A histidine on one of the target's helices lay beneath the starting nanobody, with exposed leucines and acidic side chains nearby. The target was a DUF6415 family natural product biosynthesis protein from an unclassified Streptomyces, possibly a single domain of it.

Target sequence: MSSTRADLNTGTALVTKVLVPYNQKPGEGEIAGLVDALLSHGEFLLADVAQVPEAAAALDDWHTLATGGPEDNPMGNWNYARGLARTIRTLHRVLVSRTGDRLAFVSRPGLPPLAPERAAGHPL

Starting nanobody (VHH) sequence: EVQLQASGGGLVQPGGSLRLSCAASGISVSKTTNSWYRQAPGKQREVVATIFRLGITIYQDSVEGRFTISRDMAKNTVYLQMNSLKPEDTAVYFCNAIRYKNGYRNYWGQGTQVTVSS

Residues are numbered sequentially along each chain, without an antibody numbering scheme. All structures, and every gain, loss or lack of change in binding, were computed rather than measured.

The histidine, target H63, was hydrogen-bonded to T50 in the binder's CDR2. From the same loop, F52, I56 and I58 covered a patch including target L46, A47 and L59, while R53 formed a salt bridge with target E43. In CDR3, Y100 rested on target L39, and Y104 lay against target G69, P70 and Y80. This nanobody was the first working design.

## Trial 1: CDR2

T50Q/R53H was predicted to bind more weakly than the working design. Binder T50 had bonded to target H63 and packed against H63 and T67, while R53 had engaged target S40 and E43. The variant could not be placed reliably on the target. Glutamine is longer than threonine, and histidine lacks the reach and dependable charge of arginine, so either could have been responsible. Neither was kept.

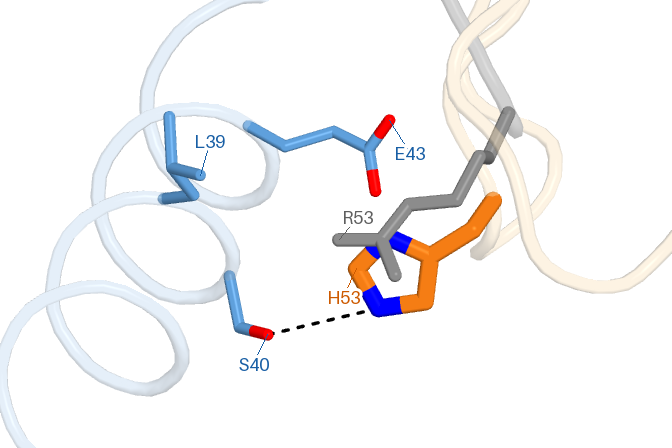
R53H near target L39, S40 and E43, with the old side chain in gray, the new one in orange and target residues in blue. In every panel, a dashed line is a polar contact in that particular model; the discussion ignores those that don't recur across predictions.

## Trial 2: CDR1 and CDR2

With T33I/I58L, predicted affinity rose. In CDR1, T33 had only grazed target E43, whereas isoleucine packed against it, plausibly using the nonpolar stem of the glutamate. In CDR2, L58 kept the contact that I58 had made with target H63 but gave up L59. Binder Y100 also gained packing against target D36. The two contributions were not separated, and both mutations entered the working design.

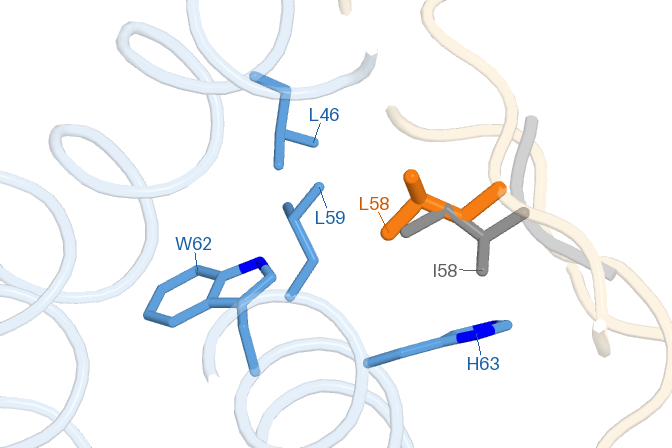
I58L beside target L46, L59, W62 and H63.

## Trial 3: CDR2 and CDR3

T50V/N102K was expected to reduce affinity sharply, and no dependable complex emerged. Valine has nearly the shape of threonine but lacks the hydroxyl with which binder T50 could bond to target H63. In CDR3, N102 had made only marginal contact with target D36. The lost hydroxyl seemed the likelier cause, although this pair alone could not establish that. The working design was unchanged.

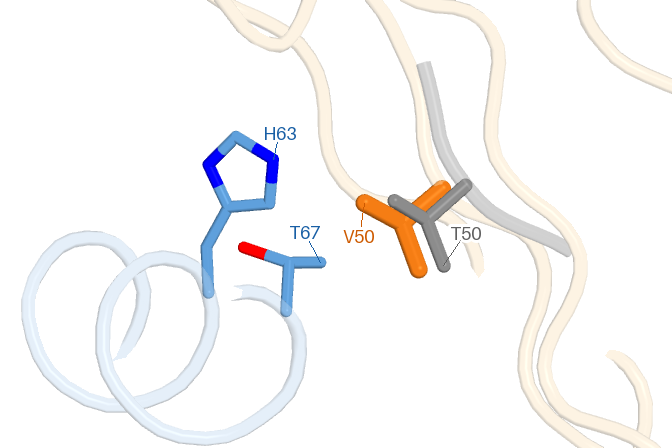
T50V next to target H63 and T67.

## Trial 4: CDR2 and CDR3

T50N/Y100Q was predicted to diminish binding greatly and was set aside. Besides replacing the binder's partner for target H63, it removed a tyrosine that packed on target D36 and L39 and hydrogen-bonded to E43 and the S40 backbone. Both new amides can form hydrogen bonds, but with different geometry from the residues they replaced. With no credible pose to inspect, the loss could not be assigned to either.

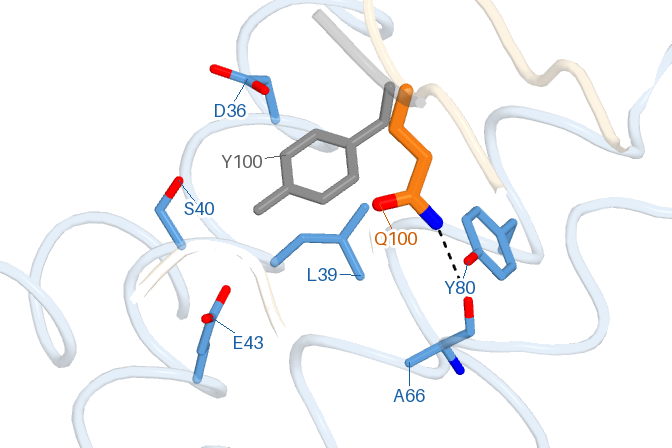
Y100Q among target D36, L39, S40, E43, A66 and Y80.

## Trial 5: CDR3

N102K alone left predicted affinity essentially unchanged. Where asparagine had brushed target D36, the lysine formed a hydrogen bond to it through the binder's backbone. No salt bridge appeared, so the added positive charge seemed to go unused, and the mutation was not adopted. Its neutrality pointed to T50V as the source of the loss in trial 3.

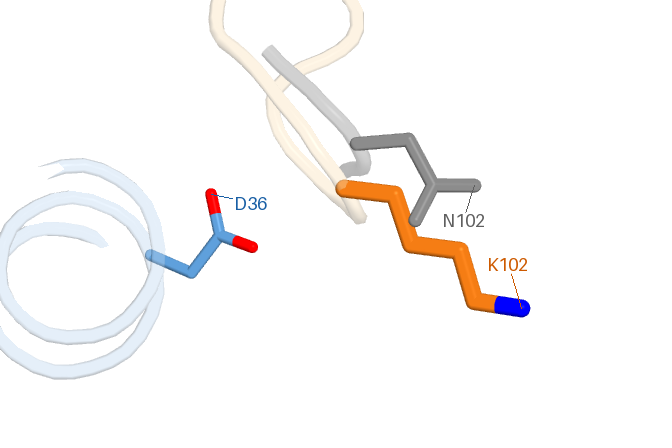
N102K near target D36.

## Trial 6: CDR1

Predicted affinity fell steeply with S35R. The small binder serine had been at the limit of contact with target T67, which already adjoined binder Y37, T50 and I98. The arginine variant yielded no trustworthy pose, perhaps because a long, charged side chain could not fit into this occupied space. Serine was retained.

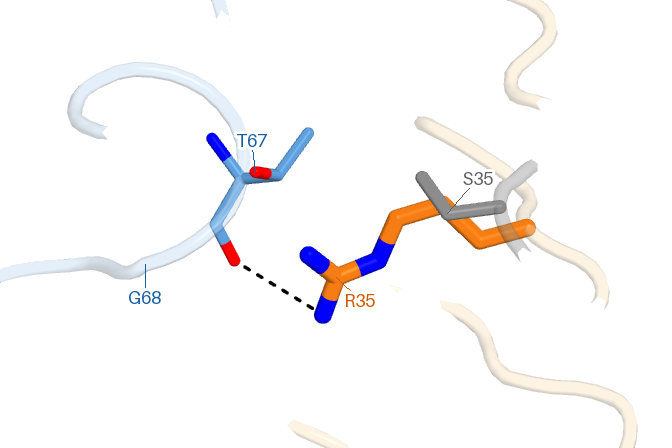
S35R facing target T67 and G68.

## Trial 7: CDR2

F52M/R53W was predicted to bind far more weakly, and its position on the target was unresolved. Binder F52 had packed against target E43 and L46, and R53 had supplied a hydrogen bond to S40 and a salt bridge with E43. The pair traded a rigid ring for a flexible chain and a complementary charge for neutral bulk. Either exchange could have harmed the fit around E43, and both were discarded.

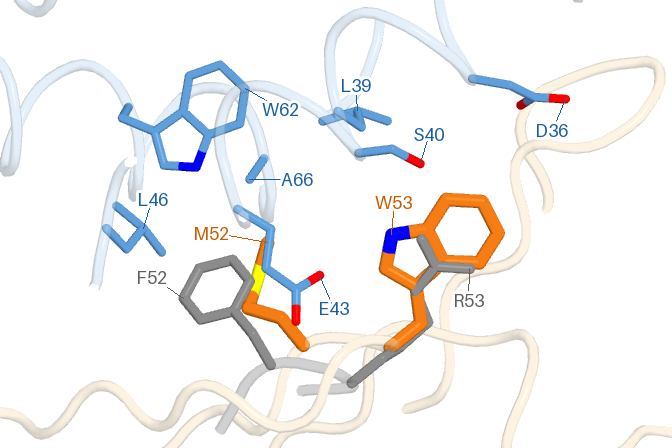
F52M/R53W with target D36, L39, S40, E43, L46, W62 and A66.

## Trial 8: CDR2

For F52L/L58T, a large drop in affinity was predicted. Leucine kept binder position 52 hydrophobic but offered less surface than the ring that had covered target E43 and L46. Threonine at 58 was shorter and more polar than the leucine lying against target H63. Thinner nonpolar packing was a reasonable explanation, although no reliable complex was available to check it. The pair was not carried forward.

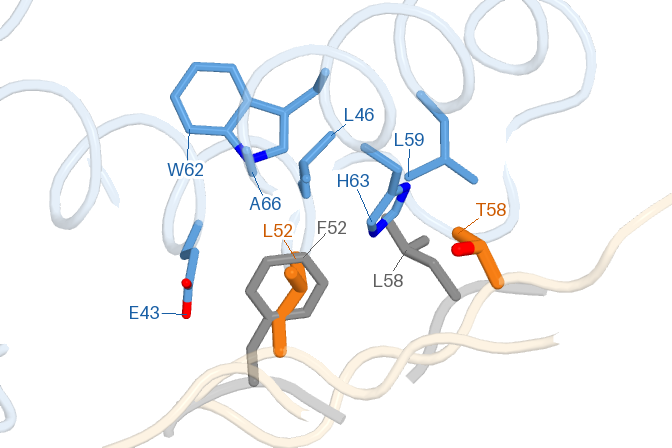
F52L/L58T beside target E43, L46, L59, W62, H63 and A66.

## Trial 9: CDR2

F52G/I56M was expected to reduce affinity severely, and it produced no convincing binding mode. Glycine removed the binder side chain that lay on target E43 and L46, while methionine replaced the branched isoleucine on target L46 and A47. Both changes thus affected the cover over L46. Suspicion of the missing phenylalanine grew, though it had never been replaced alone. The working design kept F52 and I56.

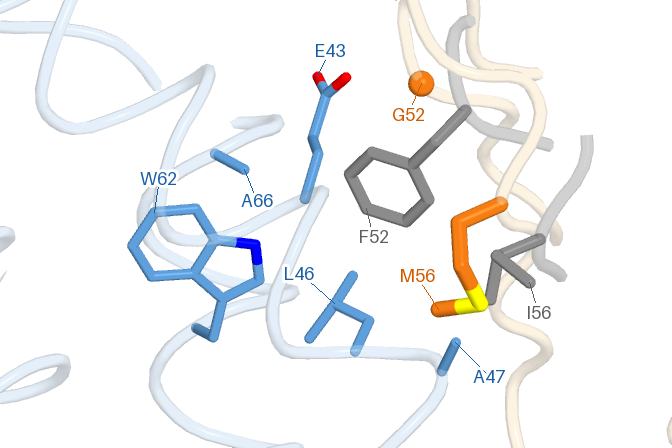
I56M/F52G near target E43, L46, A47, W62 and A66.

## Trial 10: CDR3

Y100S/K101P made little difference to predicted binding. Binder Y100 had contacted target D36, L39, S40 and E43, and K101 had skimmed D36, yet neither new residue held a stable contact. Instead, the nanobody shifted. Its I33 reached target L39, R53 bonded to the D36 backbone, and I56 moved from A47 to E43, while the R53 salt bridge with E43 was lost. These new contacts may have offset the losses, suggesting that the tyrosine was replaceable. The pair was not adopted.

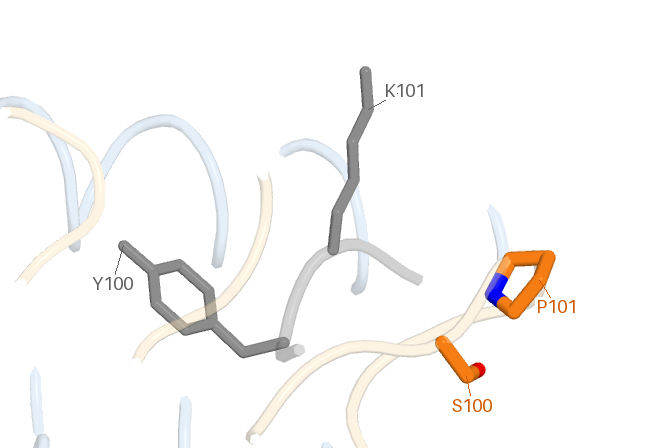
Y100S/K101P, with the old binder laid onto the new pose and no target residue close enough to be drawn.

## Trial 11: CDR2 and CDR3

L54P/N106Q was predicted to bind much more tightly. In CDR2, L54 had hardly reached target E43 and F44, whereas proline packed on E43 and may have stiffened the loop. In CDR3, N106 had lacked a lasting contact, but glutamine, longer by a methylene, hydrogen-bonded to the backbone of target T67 and G68, where the helix ends.

Binder F52, Y100 and Y104 also gained packing on target W62, S40 and L39, respectively, although R53 lost its bond to S40. The gain belonged to the pair, and both mutations joined the working design.

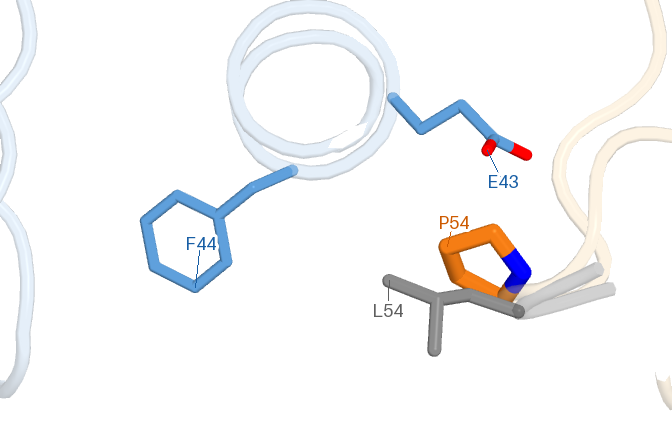
L54P beside target E43 and F44.

## Trial 12: CDR2

T50G was predicted to diminish binding drastically, leaving no well-defined complex. Glycine removed both the binder's hydrogen bond to target H63 and its packing against H63 and T67, and it may also have loosened the backbone. As a lone mutation, it showed directly that the modelled interface depended on this position. T50 stayed.

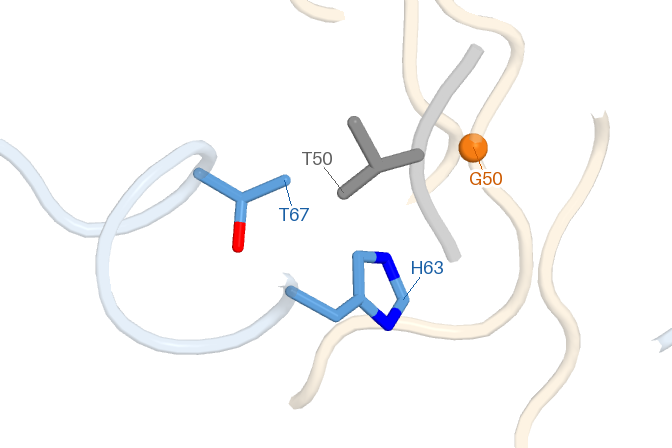
T50G opposite target H63 and T67.

## Trial 13: CDR2

With F52R/P54R, predicted affinity fell a long way. Binder F52 had by then been packing on target E43, L46 and W62, with P54 also on E43. Arginines might seem suited to a glutamate, but the variant found no secure pose. Placing charge over the leucine and tryptophan, or crowding it around binder R53, could have outweighed any attraction. Neither arginine was kept.

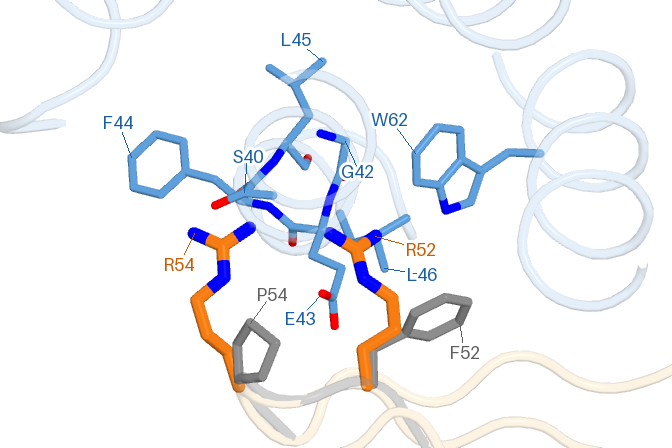
F52R/P54R laid onto the earlier design's pose, near target S40, E43, F44, L46 and W62.

## Trial 14: CDR2 and CDR3

L58I/Y100P was expected to reduce affinity substantially, so the working design stood. Binder I58 regained contact with target L59 alongside H63. Proline at 100 retained packing on target L39 but lost the tyrosine's contacts with D36, S40 and E43. Binder Q106 also lost its bonds to the target T67 and G68 backbone. Proline may have distorted CDR3, but the reversal at 58 could have contributed too.

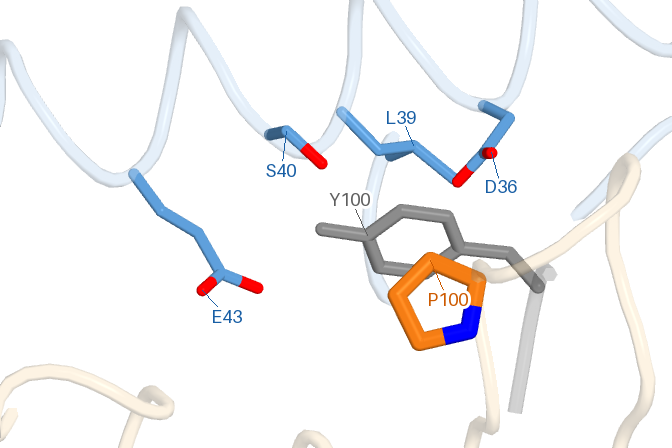
Y100P with target D36, L39, S40 and E43.

## Trial 15: CDR2

T50L was predicted to bind much more weakly and could not be positioned with confidence. Leucine brought extra bulk against target H63 and T67 and could not hydrogen-bond to the histidine. Together with the glycine, valine, asparagine and glutamine variants, this suggested that binder position 50 needed both compact shape and a well-placed hydroxyl. Threonine remained.

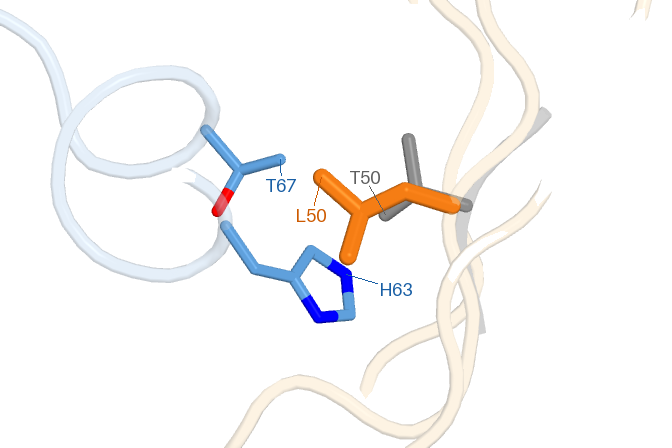
T50L laid onto the earlier design's pose, beside target H63 and T67.

## Trial 16: CDR3

Y100T was expected to enhance affinity. The binder's threonine gave up the tyrosine's contacts with target S40 and E43, but it still packed on D36 and L39 and formed a new hydrogen bond to D36. A short side chain bearing both a hydroxyl and a methyl group apparently suited this neighbouring aspartate and leucine better than a large ring did. The mutation was carried into the working design.

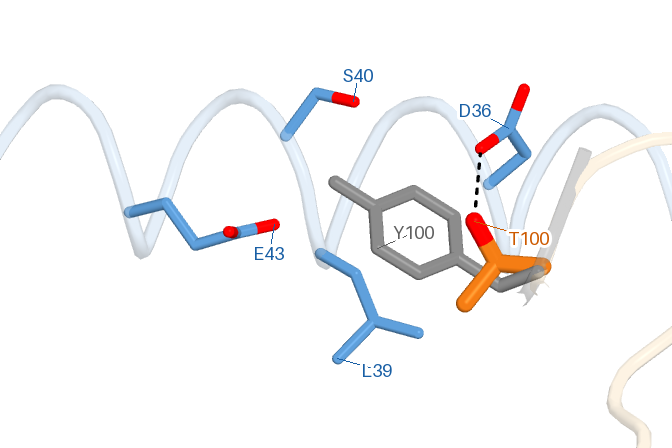
Y100T among target D36, L39, S40 and E43.

## Trial 17: CDR3

T100M brought a large fall in predicted affinity and was not retained. Methionine packed on target D36 and L39 and extended to V35, but the hydrogen bond to D36 disappeared. Binder R53 recovered its bond to target S40, while F52 lost target W62 and Q106 lost the T67 backbone. The longer, nonpolar side chain seemed to gain local packing at the expense of polar pairing and the wider fit.

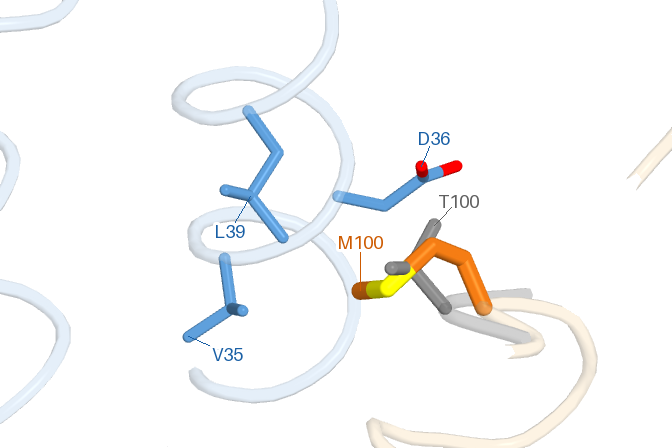
T100M beside target V35, D36 and L39.

## The final design

The best design overall came from trial 16 and carried T33I/L54P/I58L/Y100T/N106Q. It was predicted to bind far more tightly than the starting nanobody, with a confidently modelled interface.

Final sequence: EVQLQASGGGLVQPGGSLRLSCAASGISVSKTINSWYRQAPGKQREVVATIFRPGITLYQDSVEGRFTISRDMAKNTVYLQMNSLKPEDTAVYFCNAIRTKNGYRQYWGQGTQVTVSS

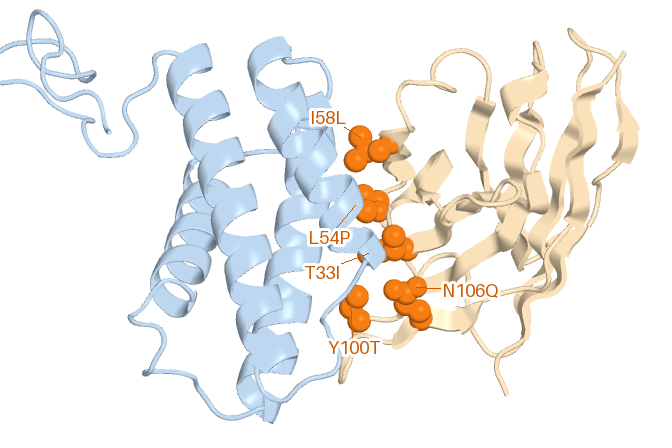
The whole final complex, with the target in pale blue, the binder in pale orange and side chains that differ from the start as orange spheres.

The predictions favored threonine at binder position 50, bonded to target H63 and packed against T67. They also favored an aromatic F52 over target L46 and W62, accompanied by nonpolar I56 and L58. Around target E43, the preferred combination was packing from I33 and P54 with a positive R53, which finally formed salt bridges with both E43 and D36. Evidence for these residues other than T50 came from paired mutations.

In CDR3, the predictions favored a compact, hydroxyl-bearing T100 against target D36 and L39. The target backbone from A66 to G69 offered hydrogen bonds to binder Y37, Y104 and Q106, with the Y104 ring also lying on target P70 and Y80. Binder D61 remained close to the like-charged target D60, a possible liability that was never tested.

The changes to avoid, according to the predictions, were the tested replacements of binder T50, arginine at 35, methionine at 100, and combinations that removed F52 or R53 or put proline at 100. Extra positive charge near the acidic residues brought no predicted benefit in the variants tried.